# Side-chain replacements in an antibody against an E. coli HsdM methyltransferase

The target is an HsdM family class I SAM-dependent methyltransferase from Escherichia coli, possibly a single domain of it: TKYDFILTNPPFGKKSGWDNIHIDTHYKGPNLDYYFLEHVIDSLAVNGKAAIILPERFLYDVSKECITLKDKIFQNYNLDCILSIPSGALLPYTAVKLCILFISNPGPTDRIFFYNLNNGEKYSRTNLSLINI

The starting antibody Fv, numbered sequentially along each chain: VH: EVQLVESGGGLVQPGGSLRLSCAASGFTDSLFIIHWVRQAPGKGLEWVASILWYNGEKYYADSVKGRFTISADTSKNTAYLQMNSLRAEDTAVYYCARVNILLVYRGFDYWGQGTLVTVSS VL: DIQMTQSPSSLSASVGDRVTITCRASQSISVLLAWYQQKPGKAPKLLIYSASSLQSGVPSRFSGSRSGTDFTLTISSLQPEDFATYYCQQISSAVTWTFGQGTKVEIK

Backbone model:
């Protein structure tokens, strides 16, 4: 089934705790959040848009499975924007440093807008960056 | 026109200090890592330190840990390497280099020209 | 720690020769290896990333390959501008970066 809009905050952690998941993806790594990321992009209709919350480590994860997933996204979808969320913004729910990816179908990804939100102690000026792929 | 330019190298006595600068120009993004890589005369390349530009995380090679400090001034688009307690084996050309954090697996795509540090009595 | 053993340390070759340089990782690094060219007095220049992907602007006579933990840089027909020192670099750790000791390619 294809969707025009997807908004999700997927479960994080290791896939081993989710043995009964029946999601047909090409991602074969251990990270549950990356499984859901691939499912999200596979579920986008043409001109579909998604926002997905992920651990910020995704940005610099060099595992083979993450690189494959990043390449799939950059080649076939438009990673429009990355929003870096201030540390501790979702306490006590999680202490994990998070970002939000905004993805649209179709790609490719040429330019990514990066917004780095400051923490609330120093009322933020949004730091905007334009990243070429 | 993307450029990295190192400066601040020179002659210094053992035990002395020196601060290197790496000025970035032509870059408009903040999702990159700045590295310092050094090369002793006639020797190979050795990674020294790294800083993630957007969040300030820092990493050091064991050979320099406790003596060198990497930093950045984002308002000046400049990274620094503060080198303290210098030793003869720190004599090298020091390069700065960068990589896009999303594409770190693609290696170091921009390098400066290098600046020479000589530690000698 | 991951060690990169590069061989040979130097070689002599003539223009037109096929040149092969090898880099061995002490443990699996998947395809996370880059090759650099460095000419005297210049900064290194990236040639190959991800073991076999050619960097933009690099001539097609350069190629890279992998067999397990053995990585190879090949220059199919050596040109005068290719006399330089070549380094491999592992990138399997996002926070540590290990270079091979280098291979100097000299004119015969």
């Amino acid at each position: 089934t294809k969707y025009d809009f997807i908004l999700t905050n997927p479960p994080f952690g290791k896939k081993s705790g989710w043995d009964n998941i029946h999601i047909d993806t090409h991602y074969k790594g251990p990270n549950l959040d990356y499984y859901f990321l691939e499912h999200v992009i596979d579920s986008l209709a043409v001109n579909g848009k998604a926002a997905i919350i992920l651990p910020e480590r995704f940005l610099y994860d060099v595992s083979k499975e993450c690189i494959t997933l990043k390449d799939k996204i950059f080649q076939n979808y438009n990673l429009d924007c990355i929003l870096s969320i201030p540390s501790g913004a979702l306490l006590p729910y999680t202490a994990v440093k998070l970002c939000i990816l905004f993805i649209s179908n179709p790609g490719p990804t040429d330019r990514i807008f990066f917004y780095n939100l400051n923490n609330g102690e120093k009322y933020s000026r949004t730091n905007l960056s334009l990243i070429n792929i | 026109e993307v450029q990295l330019v190192e400066s601040g190298g020179g002659l210094v006595q053992p035990g002395g200090s020196l601060r290197l600068s790496c000025a970035a120009s032509g870059f408009t993004d903040s999702l990159f890592i700045i590295h310092w890589v050094r090369q002793a005369p006639g020797k190979g390349l050795e990674w020294v330190a790294s800083i993630l530009w957007y969040n300030g995380e820092k990493y050091y090679a064991d050979s320099v840990k406790g003596r060198f400090t990497i930093s950045a001034d984002t308002s000046k688009n400049t990274a620094y390497l503060q080198m303290n307690s210098l030793r003869a084996e720190d004599t090298a050309v020091y390069y700065c280099a960068r990589v896009n954090i999303l594409l770190v697996y693609r290696g170091f795509d921009y390098w400066g020209q290098g600046t020479l540090v000589t530690v000698s009595s | 720690d991951i060690q990169m053993t590069q061989s040979p340390s130097s070689l002599s070759a003539s223009v037109g020769d096929r040149v092969t340089i090898t880099c061995r990782a002490s443990q699996s690094i998947s395809v996370l290896l880059a090759w650099y060219q460095q000419k005297p007095g210049k900064a290194p220049k990236l040639l190959i990333y991800s073991a076999s992907s050619l960097q933009s602007g690099v001539p097609s006579r350069f190629s890279g390959s992998r067999s397990g933990t053995d990585f190879t840089l090949t220059i199919s027909s050596l040109q005068p501008e290719d006399f330089a020192t070549y380094y491999c670099q592992q990138i399997s750790s996002a926070v540590t970066w290990t270079f091979g000791q280098g291979t100097k390619v000299e004119i015969k």

Every structure and binding outcome described here is computed rather than measured.

## Step 1: H:I101→L and H:L102→Y

Both replacements fall in CDR-H3 (H: and L: mark the binder's heavy and light chains, and target residues have no prefix). H:I101 rests on Y60, and H:L102 sits among L59, F74, I82 and I131.

This form of the binder is predicted to grip the target far less tightly, so the starting design remains the running best. No reliable pose emerges. Tyrosine may be too bulky and polar for that hydrophobic cluster, though the leucine could also be responsible.

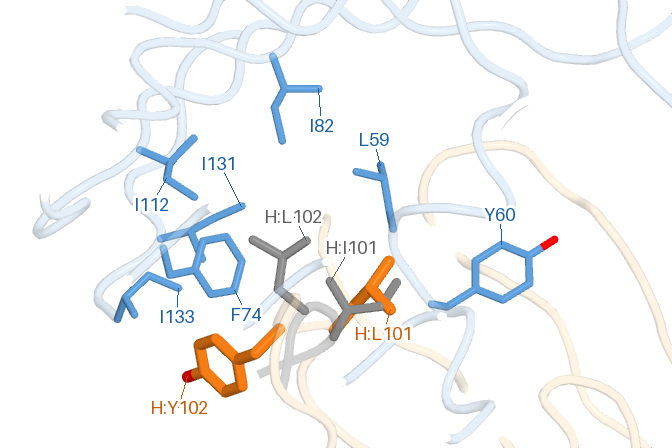
H:I101→L and H:L102→Y near target L59, Y60, F74 and I131, with old side chains gray, new ones orange and target residues blue. Here and below, any dashes link polar atoms that lie close in one sampled model; the discussion ignores those that don't recur across predictions.

## Step 2: H:V99→A and H:N100→R

Earlier in the same loop, H:V99 has no lasting target contact and H:N100 only grazes I131.

Carrying both replacements, the binder forms a stronger predicted interaction and becomes the running best. H:R100 hydrogen-bonds to the backbone of N132, while H:L102 loses touch with I82. Arginine's reach plausibly helps, but the alanine, despite making no steady contact, might influence the loop's shape.

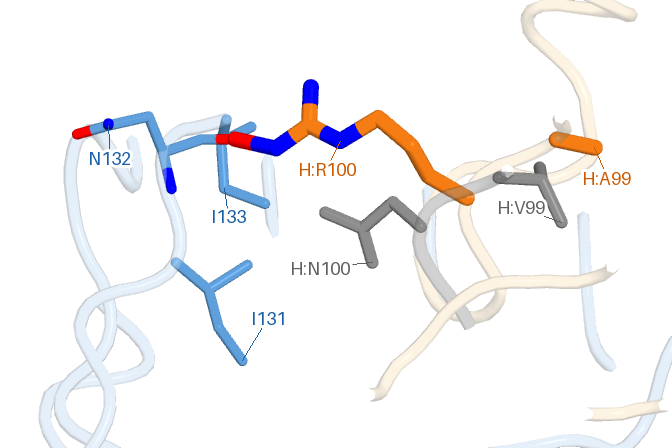
H:V99→A and H:N100→R beside target I131, N132 and I133.

## Step 3: H:L31→V and H:R106→S

H:L31, in CDR-H1, lies against F114 and I131. H:R106, in CDR-H3, brushes I133.

Together these replacements greatly weaken predicted binding and are dropped. The complex has no dependable pose to inspect. Valine may fill the hydrophobic surface less well, or the arginine may support its loop in ways its faint contact doesn't reveal.

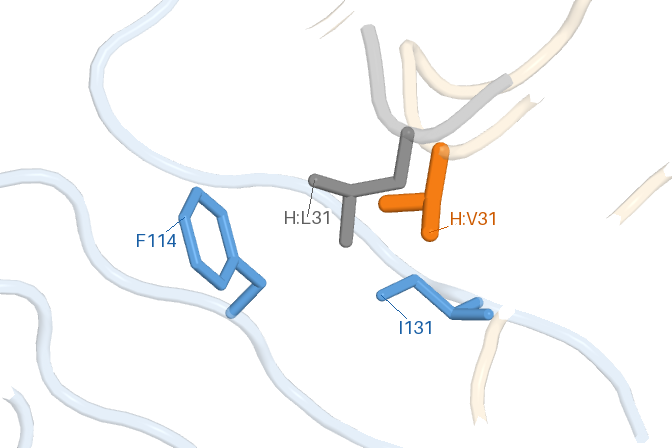
H:L31→V near target F114 and I131, with the variant laid onto the earlier design's pose.

## Step 4: H:R100→Y and H:Y105→W

H:R100 holds the backbone of N132, and H:Y105, further along CDR-H3, leans on I67 in a target helix.

In the prediction, the pair appears to compromise binding, and the running best stands. Tryptophan spreads across I67, K70 and F74, but H:Y100 finds no steady partner. The extra packing may not make up for the lost hydrogen bond.

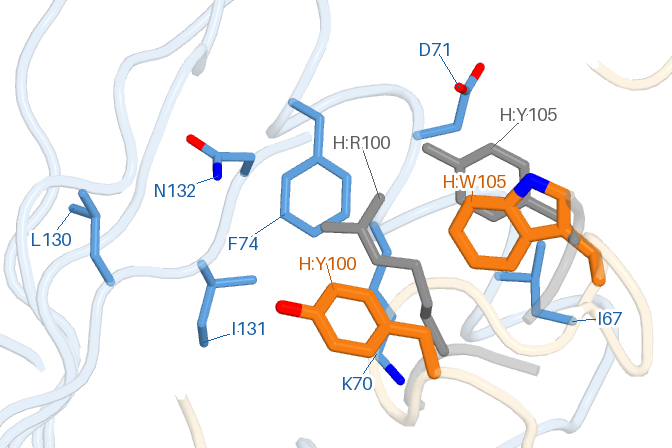
H:R100→Y and H:Y105→W with target I67, K70, F74 and N132.

## Step 5: H:Y105→F and L:S92→T

This step removes the hydroxyl from H:Y105, which contacts I67. It also adds a methyl to L:S92, a CDR-L3 residue that skims V62 and K64.

Were the binder to take on both, the expected result would be weaker binding, so neither is kept. Phenylalanine still meets I67, threonine grazes only V62, and L:A94 gains contact with Y60. These small shifts don't explain the loss.

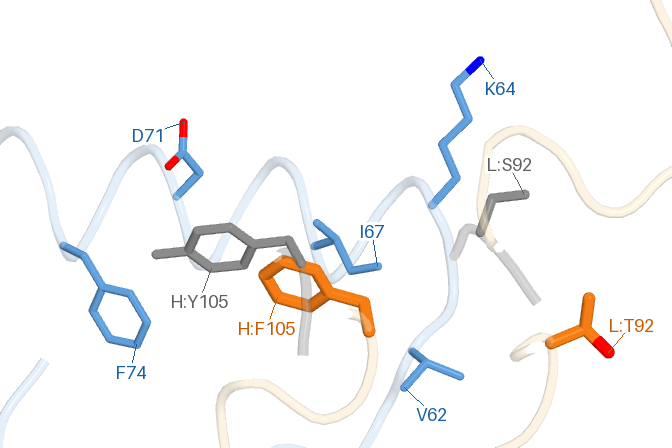
H:Y105→F and L:S92→T near target V62, K64 and I67.

## Step 6: H:Y54→F and H:L102→I

H:Y54, in CDR-H2, hydrogen-bonds to E56 and packs against both E56 and F114. H:L102 touches L59, F74 and I131.

This form is predicted to grip about as tightly as the running best, which stays in place. Isoleucine keeps all three neighbors, suggesting that the cluster accepts another aliphatic side chain of the same size. H:F54 retains only its packing on E56, so the hydroxyl's bond seems dispensable.

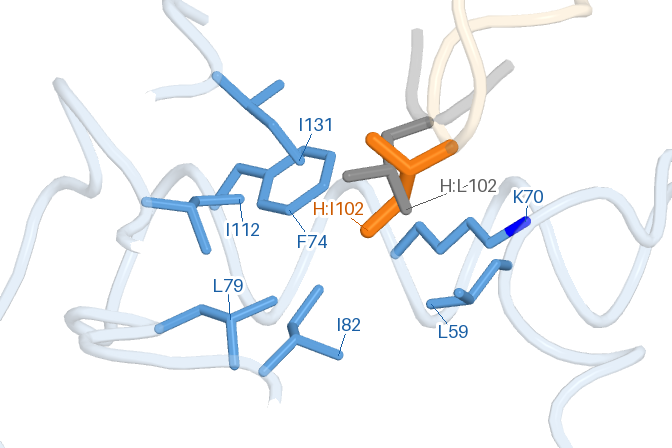
H:L102→I among target L59, F74, I82 and I131.

## Step 7: H:Y54→S and H:Y105→E

Two tyrosines go at once: H:Y54 from its place against E56 and F114, and H:Y105 from I67.

With these replacements, the computed interaction roughly matches that of the running best, and neither is adopted. Serine makes no steady contact, while glutamate still lies on I67, presumably through its methylene groups. Neither ring seems essential here, although opposing effects could be cancelling.

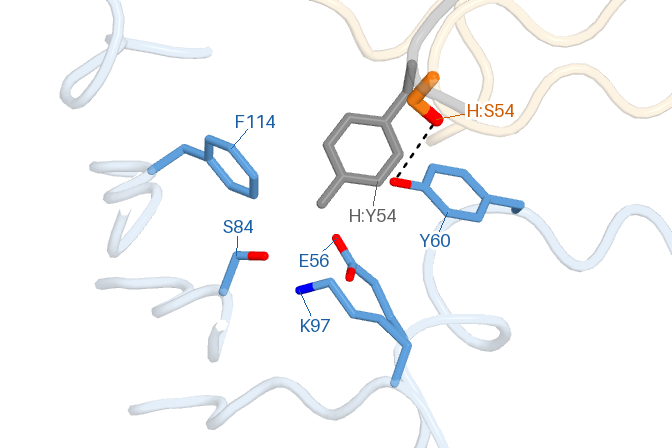
H:Y54→S near target E56, Y60 and F114.

## Step 8: H:Y54→F and H:L103→F

H:Y54, bonded to E56 and resting on F114, again loses its hydroxyl. Its partner replacement is at H:L103, a CDR-H3 residue touching F74 and I133.

The combination strengthens predicted binding and becomes the running best. H:F103 keeps the same neighbors, while H:F54 packs against E56, L59, Y60 and F114 and makes a backbone hydrogen bond to N116. H:N55 now hydrogen-bonds to E56, and L:L32 reaches V62.

Since H:Y54→F brought no gain alongside H:L102→I, the larger ring at H:103 may help seat the binder, though neither replacement is tested alone.

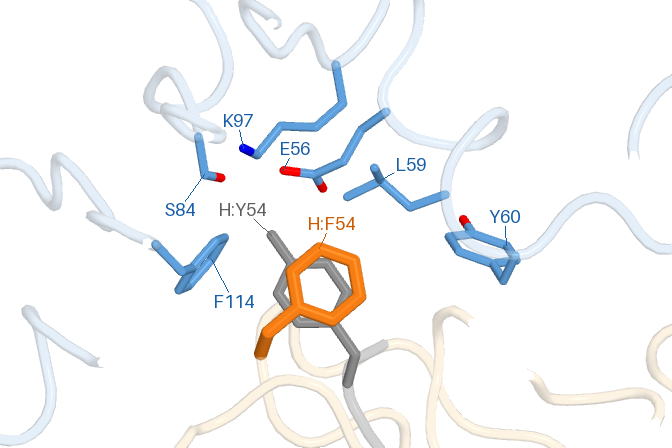
H:Y54→F with target E56, L59, Y60 and F114.

## Step 9: H:E57→Y and H:Y59→D

In CDR-H2, H:E57 hydrogen-bonds to Y60, while H:Y59 has no consistent target contact.

The modelled effect is to compromise binding, so the running best is unchanged. Neither new residue engages the target. H:F54 loses its backbone bond to N116, and L:L32 shifts from V62 to K64 and I67. Giving up a carboxylate well suited to Y60's hydroxyl may unsettle the loop.

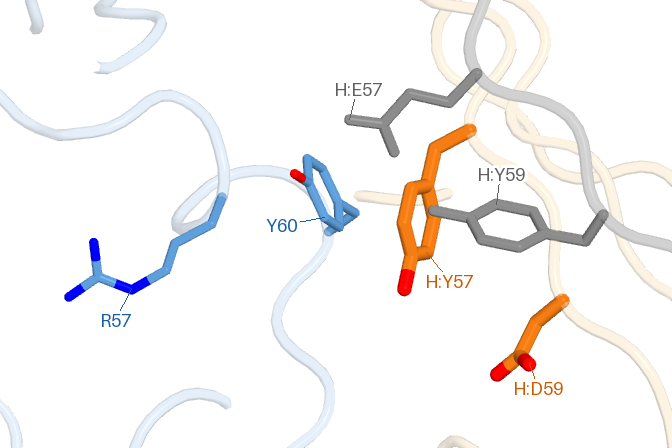
H:E57→Y and H:Y59→D near target R57 and Y60.

## Step 10: H:I101→V and L:A94→I

H:I101 now contacts both L59 and Y60. L:A94, in CDR-L3, has no steady hold on the target.

Taking on these two would be expected to improve binding, and they join the running best. Valine preserves both contacts, L:I94 reaches Y60, and H:F54 gains a backbone hydrogen bond to N118. The trimmed and enlarged side chains may together fit more snugly around Y60.

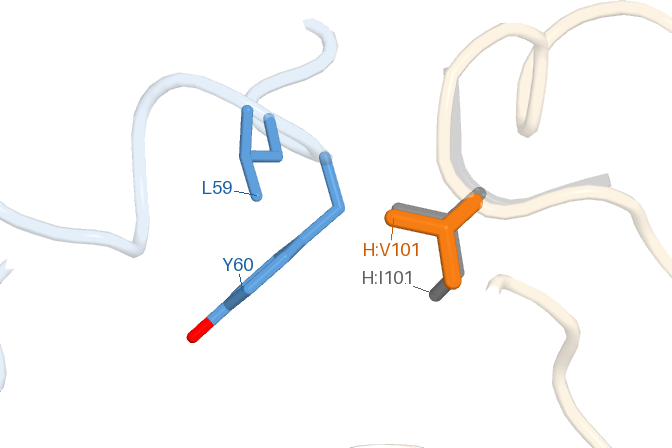
H:I101→V against target L59 and Y60.

## Step 11: H:L52→V and L:S93→N

H:L52, in CDR-H2, also presses on Y60, while L:S93 in CDR-L3 just reaches V62.

This form is predicted to hold the target less tightly and is set aside. Both positions lose contact, although H:F54 picks up S84. Valine is probably too short to cover Y60 from here, and the asparagine may add to the cost.

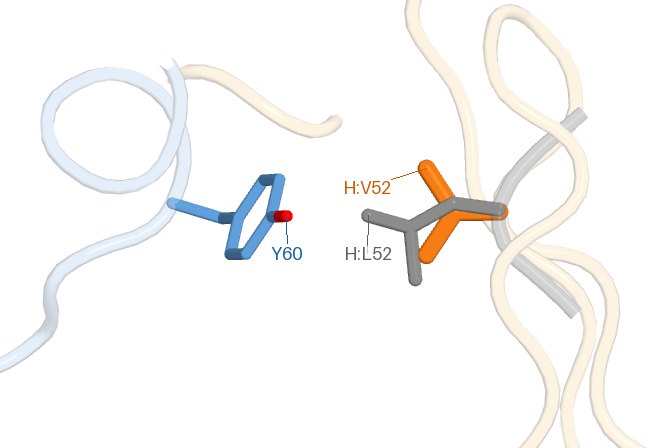
H:L52→V beside target Y60.

## Step 12: H:F54→R and L:S93→M

H:F54 packs against E56, L59 and F114, with backbone bonds to N116 and N118. L:S93 grazes V62.

Carrying this pair, the binder forms a weaker predicted interaction, and the running best stays. Arginine makes a salt bridge with E56 and hydrogen bonds to S84 and N116, but sits near the positively charged K97. Methionine finds no lasting partner.

Despite new packing elsewhere, H:N55 and H:E57 lose their hydrogen bonds and H:L31 leaves I131. Repulsion and rearrangement may outweigh the salt bridge.

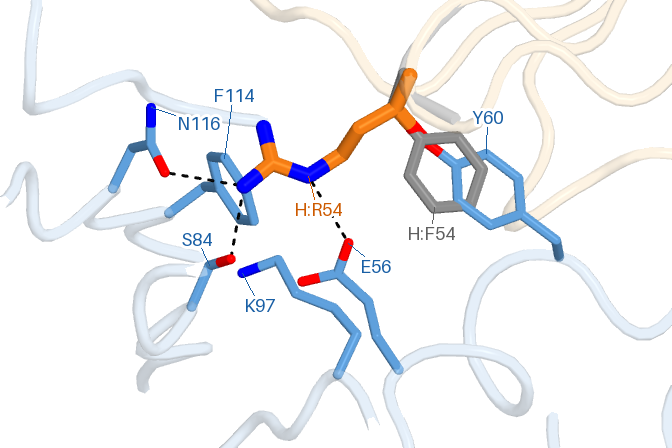
H:F54→R near target E56, S84, K97 and N116, with the old binder laid onto the new pose.

## Step 13: H:L52→E and H:R100→N

H:L52, which covers Y60, becomes charged. H:R100, bonded to the N132 backbone, reverts to asparagine.

These replacements sharply weaken computed binding and are discarded. No trustworthy pose is found. The starting design tolerates asparagine at H:100, so suspicion falls on burying a carboxylate against Y60, perhaps compounded by losing the arginine's bond.

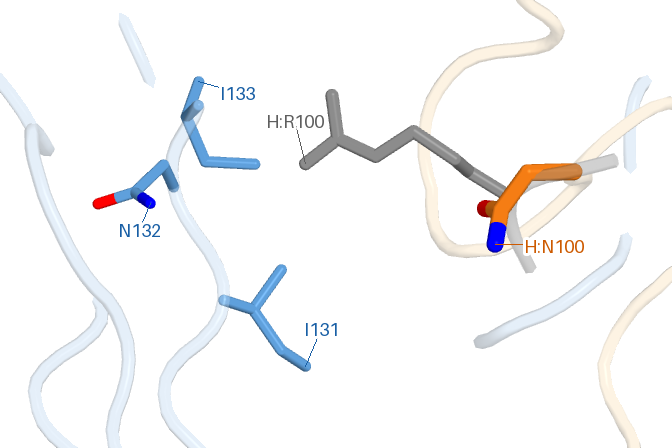
H:R100→N beside target I131, N132 and I133.

## Step 14: H:L31→T and H:Y105→R

H:L31 rests on F114 and I131, and H:Y105 on I67.

In the model, this pair appears to impair binding, leaving the running best as it is. Threonine keeps both contacts, arginine trades I67 for a salt bridge with D71, and H:F54 gains S84. A small polar residue probably suits that hydrophobic surface less well, and an exposed salt bridge may not repay the lost packing.

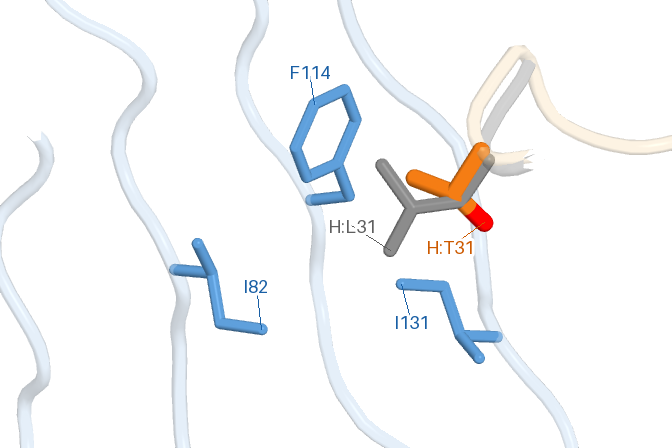
H:L31→T near target I82, F114 and I131.

## The best design and what the target wants

The overall best comes from step 10 and is predicted to bind far better than the start. It carries H:Y54→F, H:V99→A, H:N100→R, H:I101→V, H:L103→F and L:A94→I.

Its sequence: VH: EVQLVESGGGLVQPGGSLRLSCAASGFTDSLFIIHWVRQAPGKGLEWVASILWFNGEKYYADSVKGRFTISADTSKNTAYLQMNSLRAEDTAVYYCARARVLFVYRGFDYWGQGTLVTVSS VL: DIQMTQSPSSLSASVGDRVTITCRASQSISVLLAWYQQKPGKAPKLLIYSASSLQSGVPSRFSGSRSGTDFTLTISSLQPEDFATYYCQQISSIVTWTFGQGTKVEIK

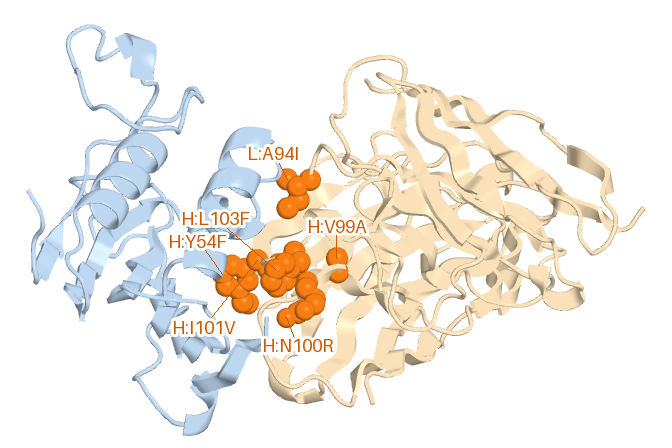
The whole final complex, with the target pale blue, the binder pale orange and side chains that differ from the start as orange spheres.

The predictions favor a largely hydrophobic interface led by the heavy chain, though paired replacements leave individual preferences uncertain. Target Y60 is a hub, surrounded by H:L52, H:V101, H:V104 and L:I94 and hydrogen-bonded by H:E57. H:102 suits leucine or isoleucine against L59 and I131. Phenylalanine at H:103 covers F74 and I133, and leucine at H:31 covers F114 and I131.

Around this core, the models favor arginine at H:100 reaching the N132 backbone, and phenylalanine at H:54 with its backbone bonded to N116 and N118 and H:N55 holding E56. H:105 does best with a side chain that stays on I67, such as tyrosine, although that contact alone guarantees nothing.

The predictions argue against shortening H:L31 or H:L52, putting charge at H:52 or tyrosine at H:102, and giving up H:R100 or H:E57. They also discourage disturbing existing contacts for a salt bridge, since the variants that gain one with E56 or D71 are both computed to bind more weakly.